Scientist: The target is an HTH tetR-type domain-containing protein from Bacilli: MASDRKRQIISAAAQSFSAFGYKATTMEQIARLANVGKGTIYTFFKSKEELLDEIISSLIAQIKTEAEQAMDPSLPFSENVPRALYRILKFRQRHQLTAKLLQEVRSIGTAAVQEVLAKFDREMVRFIRCKIEAAVEKGEIRPCDSEITAFVMLKTYIALIVDWEKEHEPLSKEQIAELFTLYFLQGLSK

The starting design is a 64-residue minibinder: SVEFTQEDRGFFTRLAELVIENGFDINDPEDLRNLRGPAAIYVGDEDLADDYLAELVATVRALQ

Here is the predicted structure of the unmutated complex.
Amino acid sequence: MASDRKRQIISAAAQSFSAFGYKATTMEQIARLANVGKGTIYTFFKSKEELLDEIISSLIAQIKTEAEQAMDPSLPFSENVPRALYRILKFRQRHQLTAKLLQEVRSIGTAAVQEVLAKFDREMVRFIRCKIEAAVEKGEIRPCDSEITAFVMLKTYIALIVDWEKEHEPLSKEQIAELFTLYFLQGLSK
Amino acid sequence: SVEFTQEDRGFFTRLAELVIENGFDINDPEDLRNLRGPAAIYVGDEDLADDYLAELVATVRALQ
């Protein structure tokens, strides 16, 4: 019962953020949409920033799950990177509303929102770093600074799906996977 | 055709009231586009989002 009510409040928050924007959404609007009392919502969440954190945490978990489901432990890192990337890109296409929310909140300058975004980035870097470390340990890739490499991979992904599209046509999933293979798995040098 | 439950009707009413209170104009294409998201989240299926959006819009009109 309590976990069902908590889930209903989180869903209502996602609905309100999507409809009215993060800035315009209030805890009272979320409570009404969730069909809970004003006081009741505060027994679960103290602020809409806590609700944003919950939504982003769920997104983090789903992205990790999608990536891991695409990976085959019997295959090398060089084959698993494109597999995971393709699955994550398909996931993003099906969850455009969450992707739009994440983009909106990146423009908000409050400390609380910035910390939620920093958490997202740290968790993605940690996930990628762990995969790089495992691949180095298995001898599948050369030794490297796993933290820096993971950071660069994440930033390249974000640049291709967000910044590139500001002035260019969107890249296809296939094109993005080919670029990752070229830049990270092969290299530009002959 | 899509059949709506009483739970669905509750959702449409609650969201429609908020839509009206926030000054959304369902005749404005941009405002209408912004309402597709909540419908998709509620139903959990992008393929049904437009059917749910249409019923939301009808509910808003009925409350006005």

Where do they meet?

Colleague: On a mostly helical patch around target F20 and L33. Binder L15, L18, V19 and N22 in helix 1, with F24 in a loop, gather around F20. Binder R14 reaches target L33 and N35, while binder E17 and E21 form salt bridges with target R32. From binder helix 2, P38 and I41 rest against target Q15 and its neighbors. These structures and every effect on binding are a prediction model's judgments, not measurements.

Scientist: What does I41Y do in helix 2?

Colleague: It ranks worse than the start. The isoleucine lies against target A14, Q15 and L97, whereas the tyrosine candidate cannot be placed reliably. The ring may be too bulky there, and I41 stays.

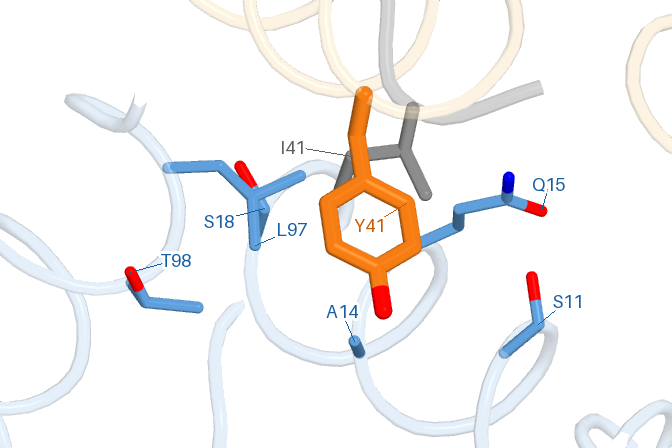
I41Y near target Q15 and L97, with the old side chain gray, the new one orange and target residues blue. The close-ups each come from a single predicted structure, whose polar contacts are dashed; a bond that most other predictions lack is treated as absent in the text.

Scientist: And E17D, in helix 1?

Colleague: It outperforms the start in silico and becomes the best design so far. The shorter aspartate gives up the salt bridge and only grazes target R32, and binder N22 loses its hydrogen bond to target Q29. Those losses don't explain the gain.

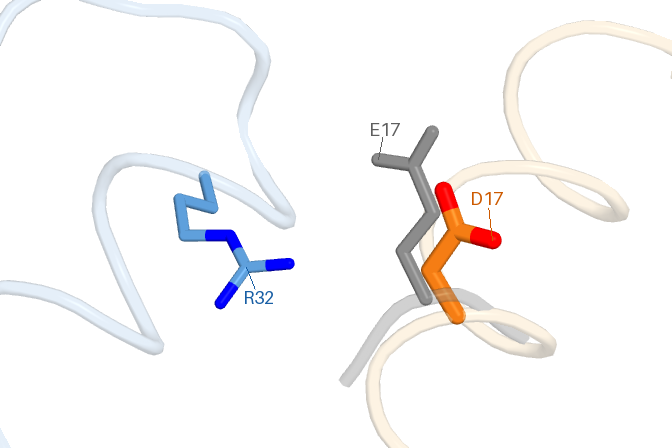
E17D beside target R32.

Scientist: With D17 in place, how does L18S fare?

Colleague: It is predicted to destabilize the complex severely. The leucine nestles among target F20, Q29, R32 and L33, and with serine no dependable arrangement emerges. A small polar side chain probably cannot fill that largely nonpolar space.

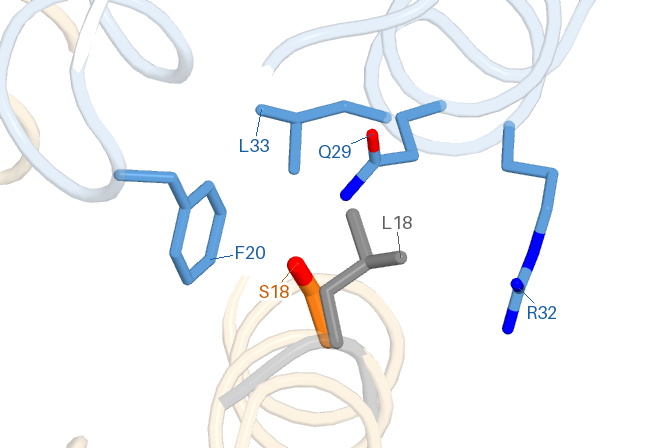
L18S laid onto the earlier design's pose, with target F20, Q29, R32 and L33.

Scientist: What about I41Y on the E17D background?

Colleague: It again underperforms in silico. Here the tyrosine keeps isoleucine's contacts with target A14 and Q15 and adds S11 and L97. Binder F11 settles against target Q15, but binder L18 loses target R32. The larger ring may shift the fit, so extra contacts need not mean a better design.

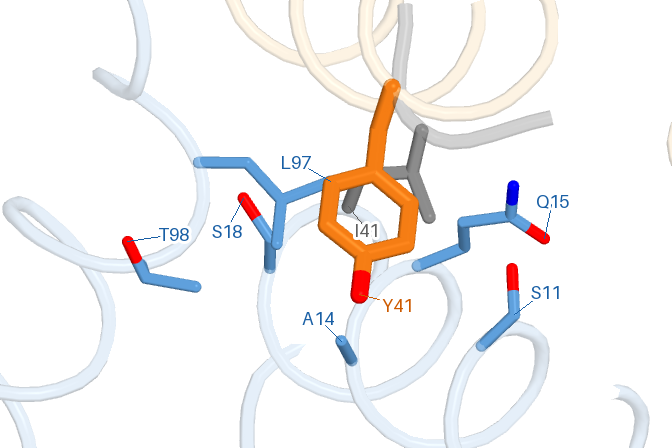
I41Y among target S11, A14, Q15 and L97.

Scientist: Next door in helix 2, what happens with Y42I?

Colleague: It ranks far worse. The tyrosine only brushes target Q15, yet with isoleucine the binder's placement becomes uncertain. So light a contact doesn't account for so large a drop.

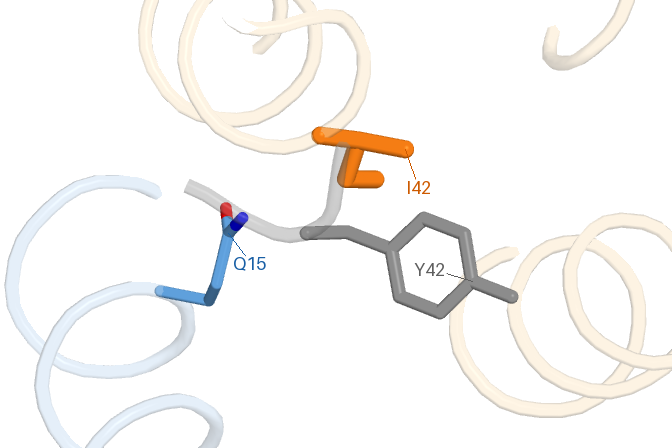
Y42I beside target Q15.

Scientist: And Y42S?

Colleague: That also underperforms badly in silico, with no trustworthy pose. Neither a branched hydrophobic side chain nor a small hydroxyl replaces tyrosine beside target Q15. Its ring may support the binder's own fold or the edge of the interface.

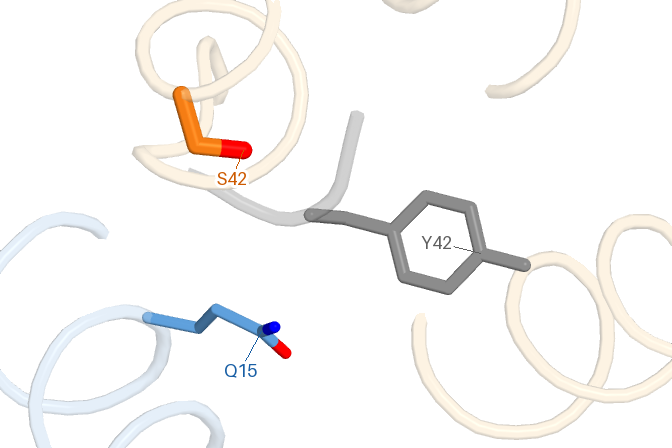
Y42S overlaid on the earlier design's pose, with target Q15.

Scientist: How about L35R, earlier in that helix?

Colleague: It is predicted to destabilize the complex greatly. Leucine makes only glancing contact with target A19, and the arginine candidate has no clear docking position. A long, charged side chain may disrupt the packing that positions helix 2. The best design so far still carries only E17D.

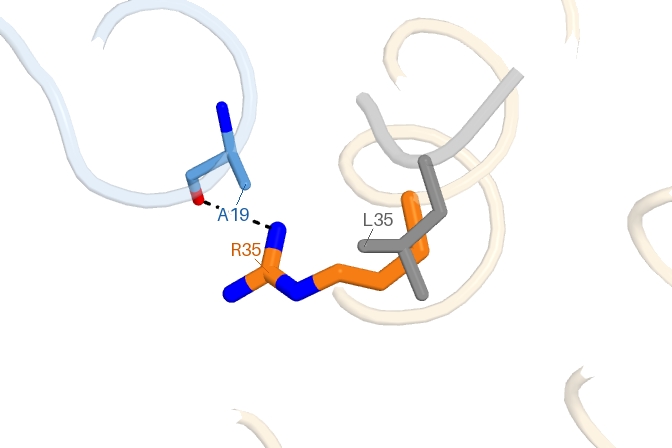
L35R beside target A19.

Scientist: What does N34Q do?

Colleague: It ranks about the same, so N34 stays. In helix 2, the asparagine lightly touches target S18, A19 and K100, and the longer glutamine still skims S18 and A19. This loose contact seems to accept either amide.

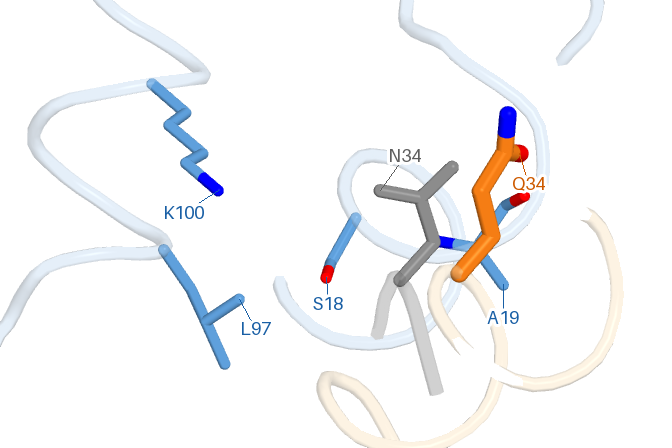
N34Q with target S18, A19, L97 and K100.

Scientist: And P38A, within helix 2?

Colleague: It is predicted to stabilize the complex and is carried forward. Alanine keeps proline's packing against target Q15 and A19 and adds a backbone hydrogen bond to target S18, as does binder N34. Binder N22 regains its bond to target Q29, and binder F24 reaches target A19. Proline constrains the backbone and lacks an amide hydrogen, so replacing it plausibly lets the helix seat better.

{FIG9 }

Scientist: Building on E17D/P38A, what about F11W?

Colleague: One other candidate comes first in the sequence, just before P38A: F11R, in helix 1, made on E17D alone. It ranks far worse. Phenylalanine only skirts target Q15, and with arginine the model cannot settle on a complex. The position may need an aromatic ring for packing within the binder.

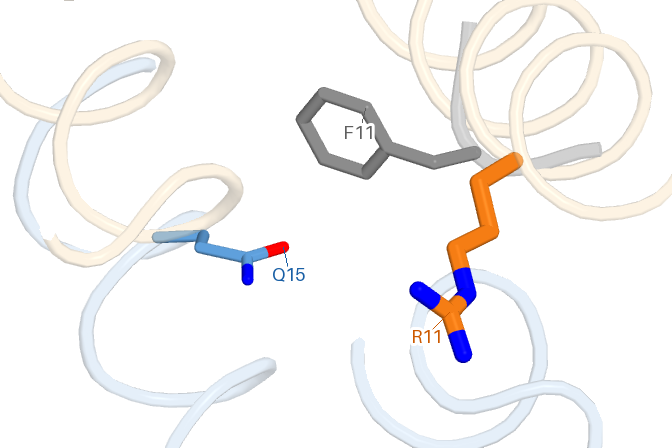
F11R superimposed on the earlier design's pose, with target Q15.

Scientist: So P38A follows that, with F11 still in place?

Colleague: Yes, it ranks better than E17D alone, making E17D/P38A the best design so far.

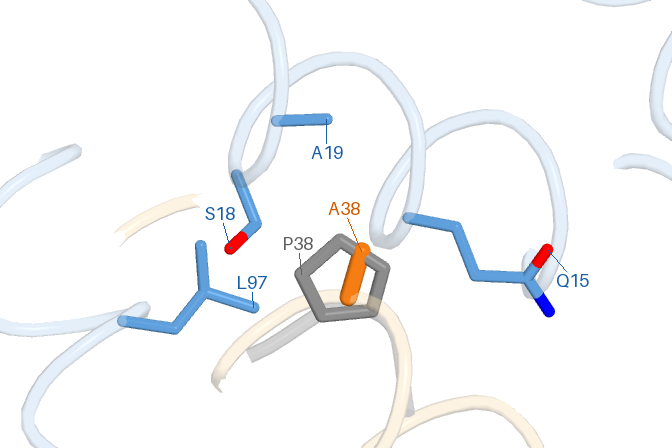
P38A with target Q15, S18, A19 and L97.

Scientist: Then how does F11W fare?

Colleague: It ranks better and is kept. In this background the phenylalanine lies against target L33, while tryptophan instead hydrogen-bonds to target Q15. Binder R14 also stops packing against L33. Unlike arginine, tryptophan offers a hydrogen-bond donor while staying aromatic, which may be why it suits the position.

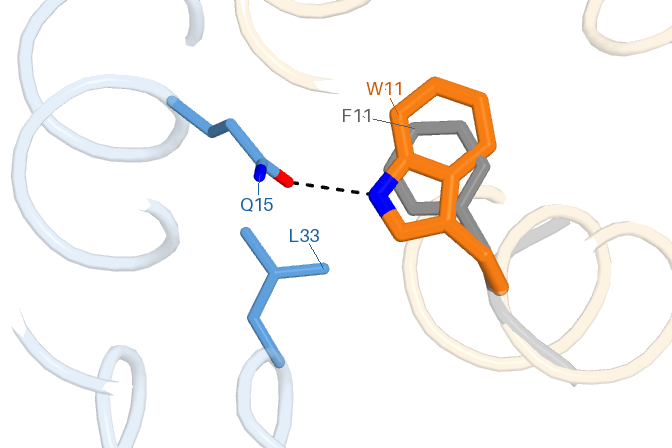
F11W with target Q15 and L33.

Scientist: What about E46K, in helix 3?

Colleague: The prediction is essentially unchanged, and E46 stays. Glutamate only just reaches target R94, and lysine makes no lasting target contact. Charge appears to matter little at this peripheral spot.

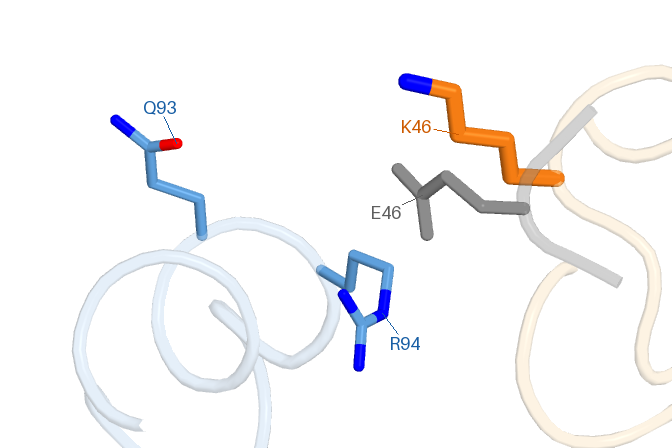
E46K near target Q93 and R94.

Scientist: Back in helix 1, how does L18V do?

Colleague: It underperforms by a wide margin in silico. Valine still meets target F20, Q29 and R32 but no longer reaches L33. Binder N22 also loses its packing with target F20, and binder Y42 with target Q15. Taken with serine, this suggests the position needs leucine's reach as well as its hydrophobicity, and valine's branching also suits helices less well.

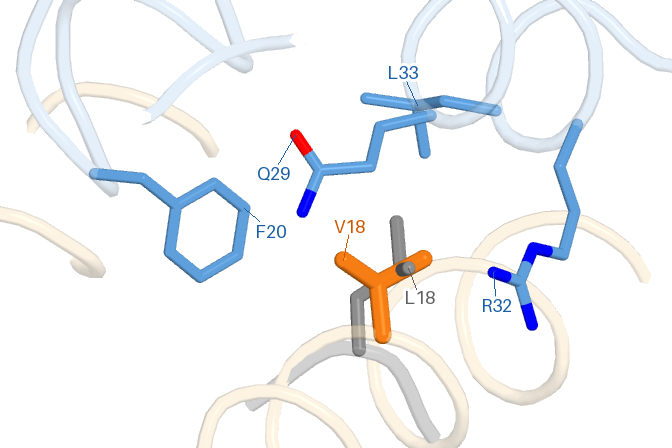
L18V among target F20, Q29, R32 and L33.

Scientist: And F24A, in the loop?

Colleague: It outperforms the best design so far in silico and takes its place. Phenylalanine rests on target A19 and F20, whereas alanine hardly reaches F20. The contacts don't explain the improvement, though a smaller residue might ease crowding.

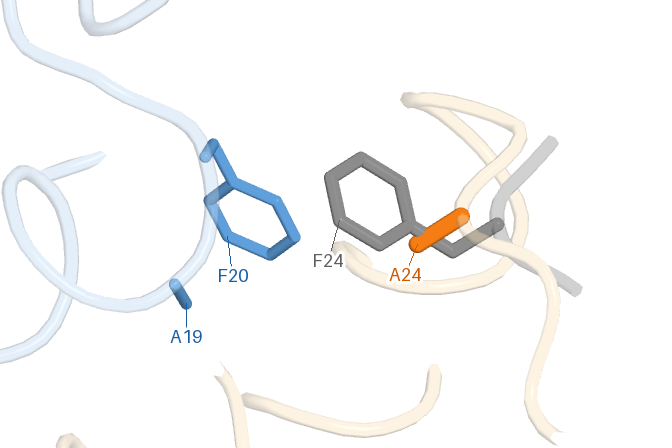
F24A beside target A19 and F20.

Scientist: What does E21Q do in helix 1?

Colleague: It ranks about level, so E21 is retained. The salt bridge with target R32 becomes a hydrogen bond, suggesting that a neutral polar partner serves about as well as a charged one.

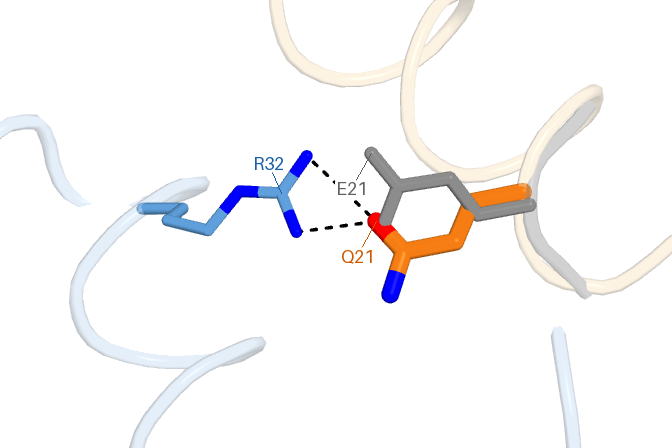
E21Q beside target R32.

Scientist: And E30N, in helix 2?

Colleague: It makes little difference in silico and is not kept. Glutamate's salt bridge with target K100 disappears, and asparagine finds no consistent partner on the target. That ion pair probably contributes little, as is common for those exposed to water.

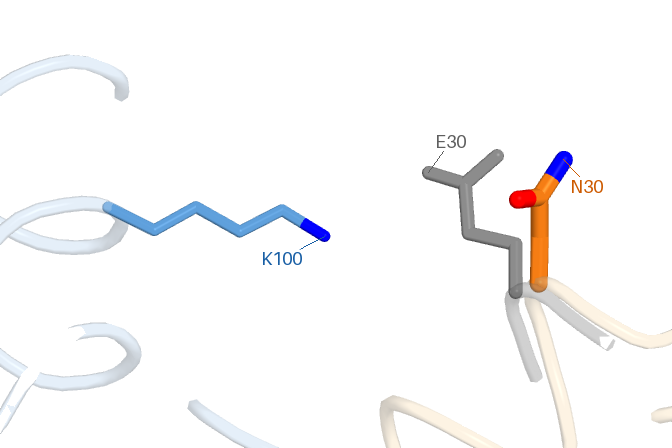
E30N near target K100.

Scientist: Which design comes out best overall?

Colleague: F11W/E17D/F24A/P38A, which ranks far better than the start and has a confidently predicted interface. Its sequence is: SVEFTQEDRGWFTRLADLVIENGADINDPEDLRNLRGAAAIYVGDEDLADDYLAELVATVRALQ

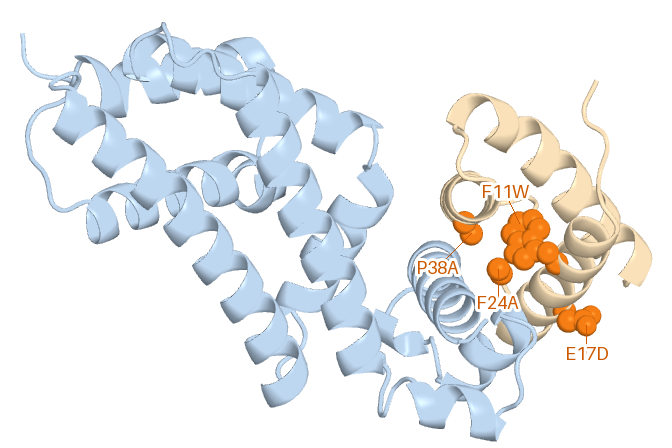
The whole final complex, with the target pale blue, the binder pale orange and side chains that differ from the start as orange spheres.

Scientist: So what does this target want from a binder?

Colleague: The predictions favor a hydrophobic helix face over target F20 and L33, built from binder L15, L18 and V19, with leucine strongly preferred to serine or valine at 18. Polar contacts surround it: binder W11 bonds to target Q15, binder N22 to target Q29, and binder R14 to the backbone of target R32 and L33. Either glutamate or glutamine at binder position 21 can partner R32.

Along target A14, Q15, S18 and A19, they favor a second binder helix with L35, alanine over proline at 38, isoleucine over tyrosine at 41, and Y42. They also prefer the shorter aspartate at 17 and alanine at 24, and are indifferent to the mutations tried at 30, 34 and 46. They argue against shrinking L18, putting arginine at 11 or 35, or removing the ring at 42, since even residues with little target contact can be costly to change.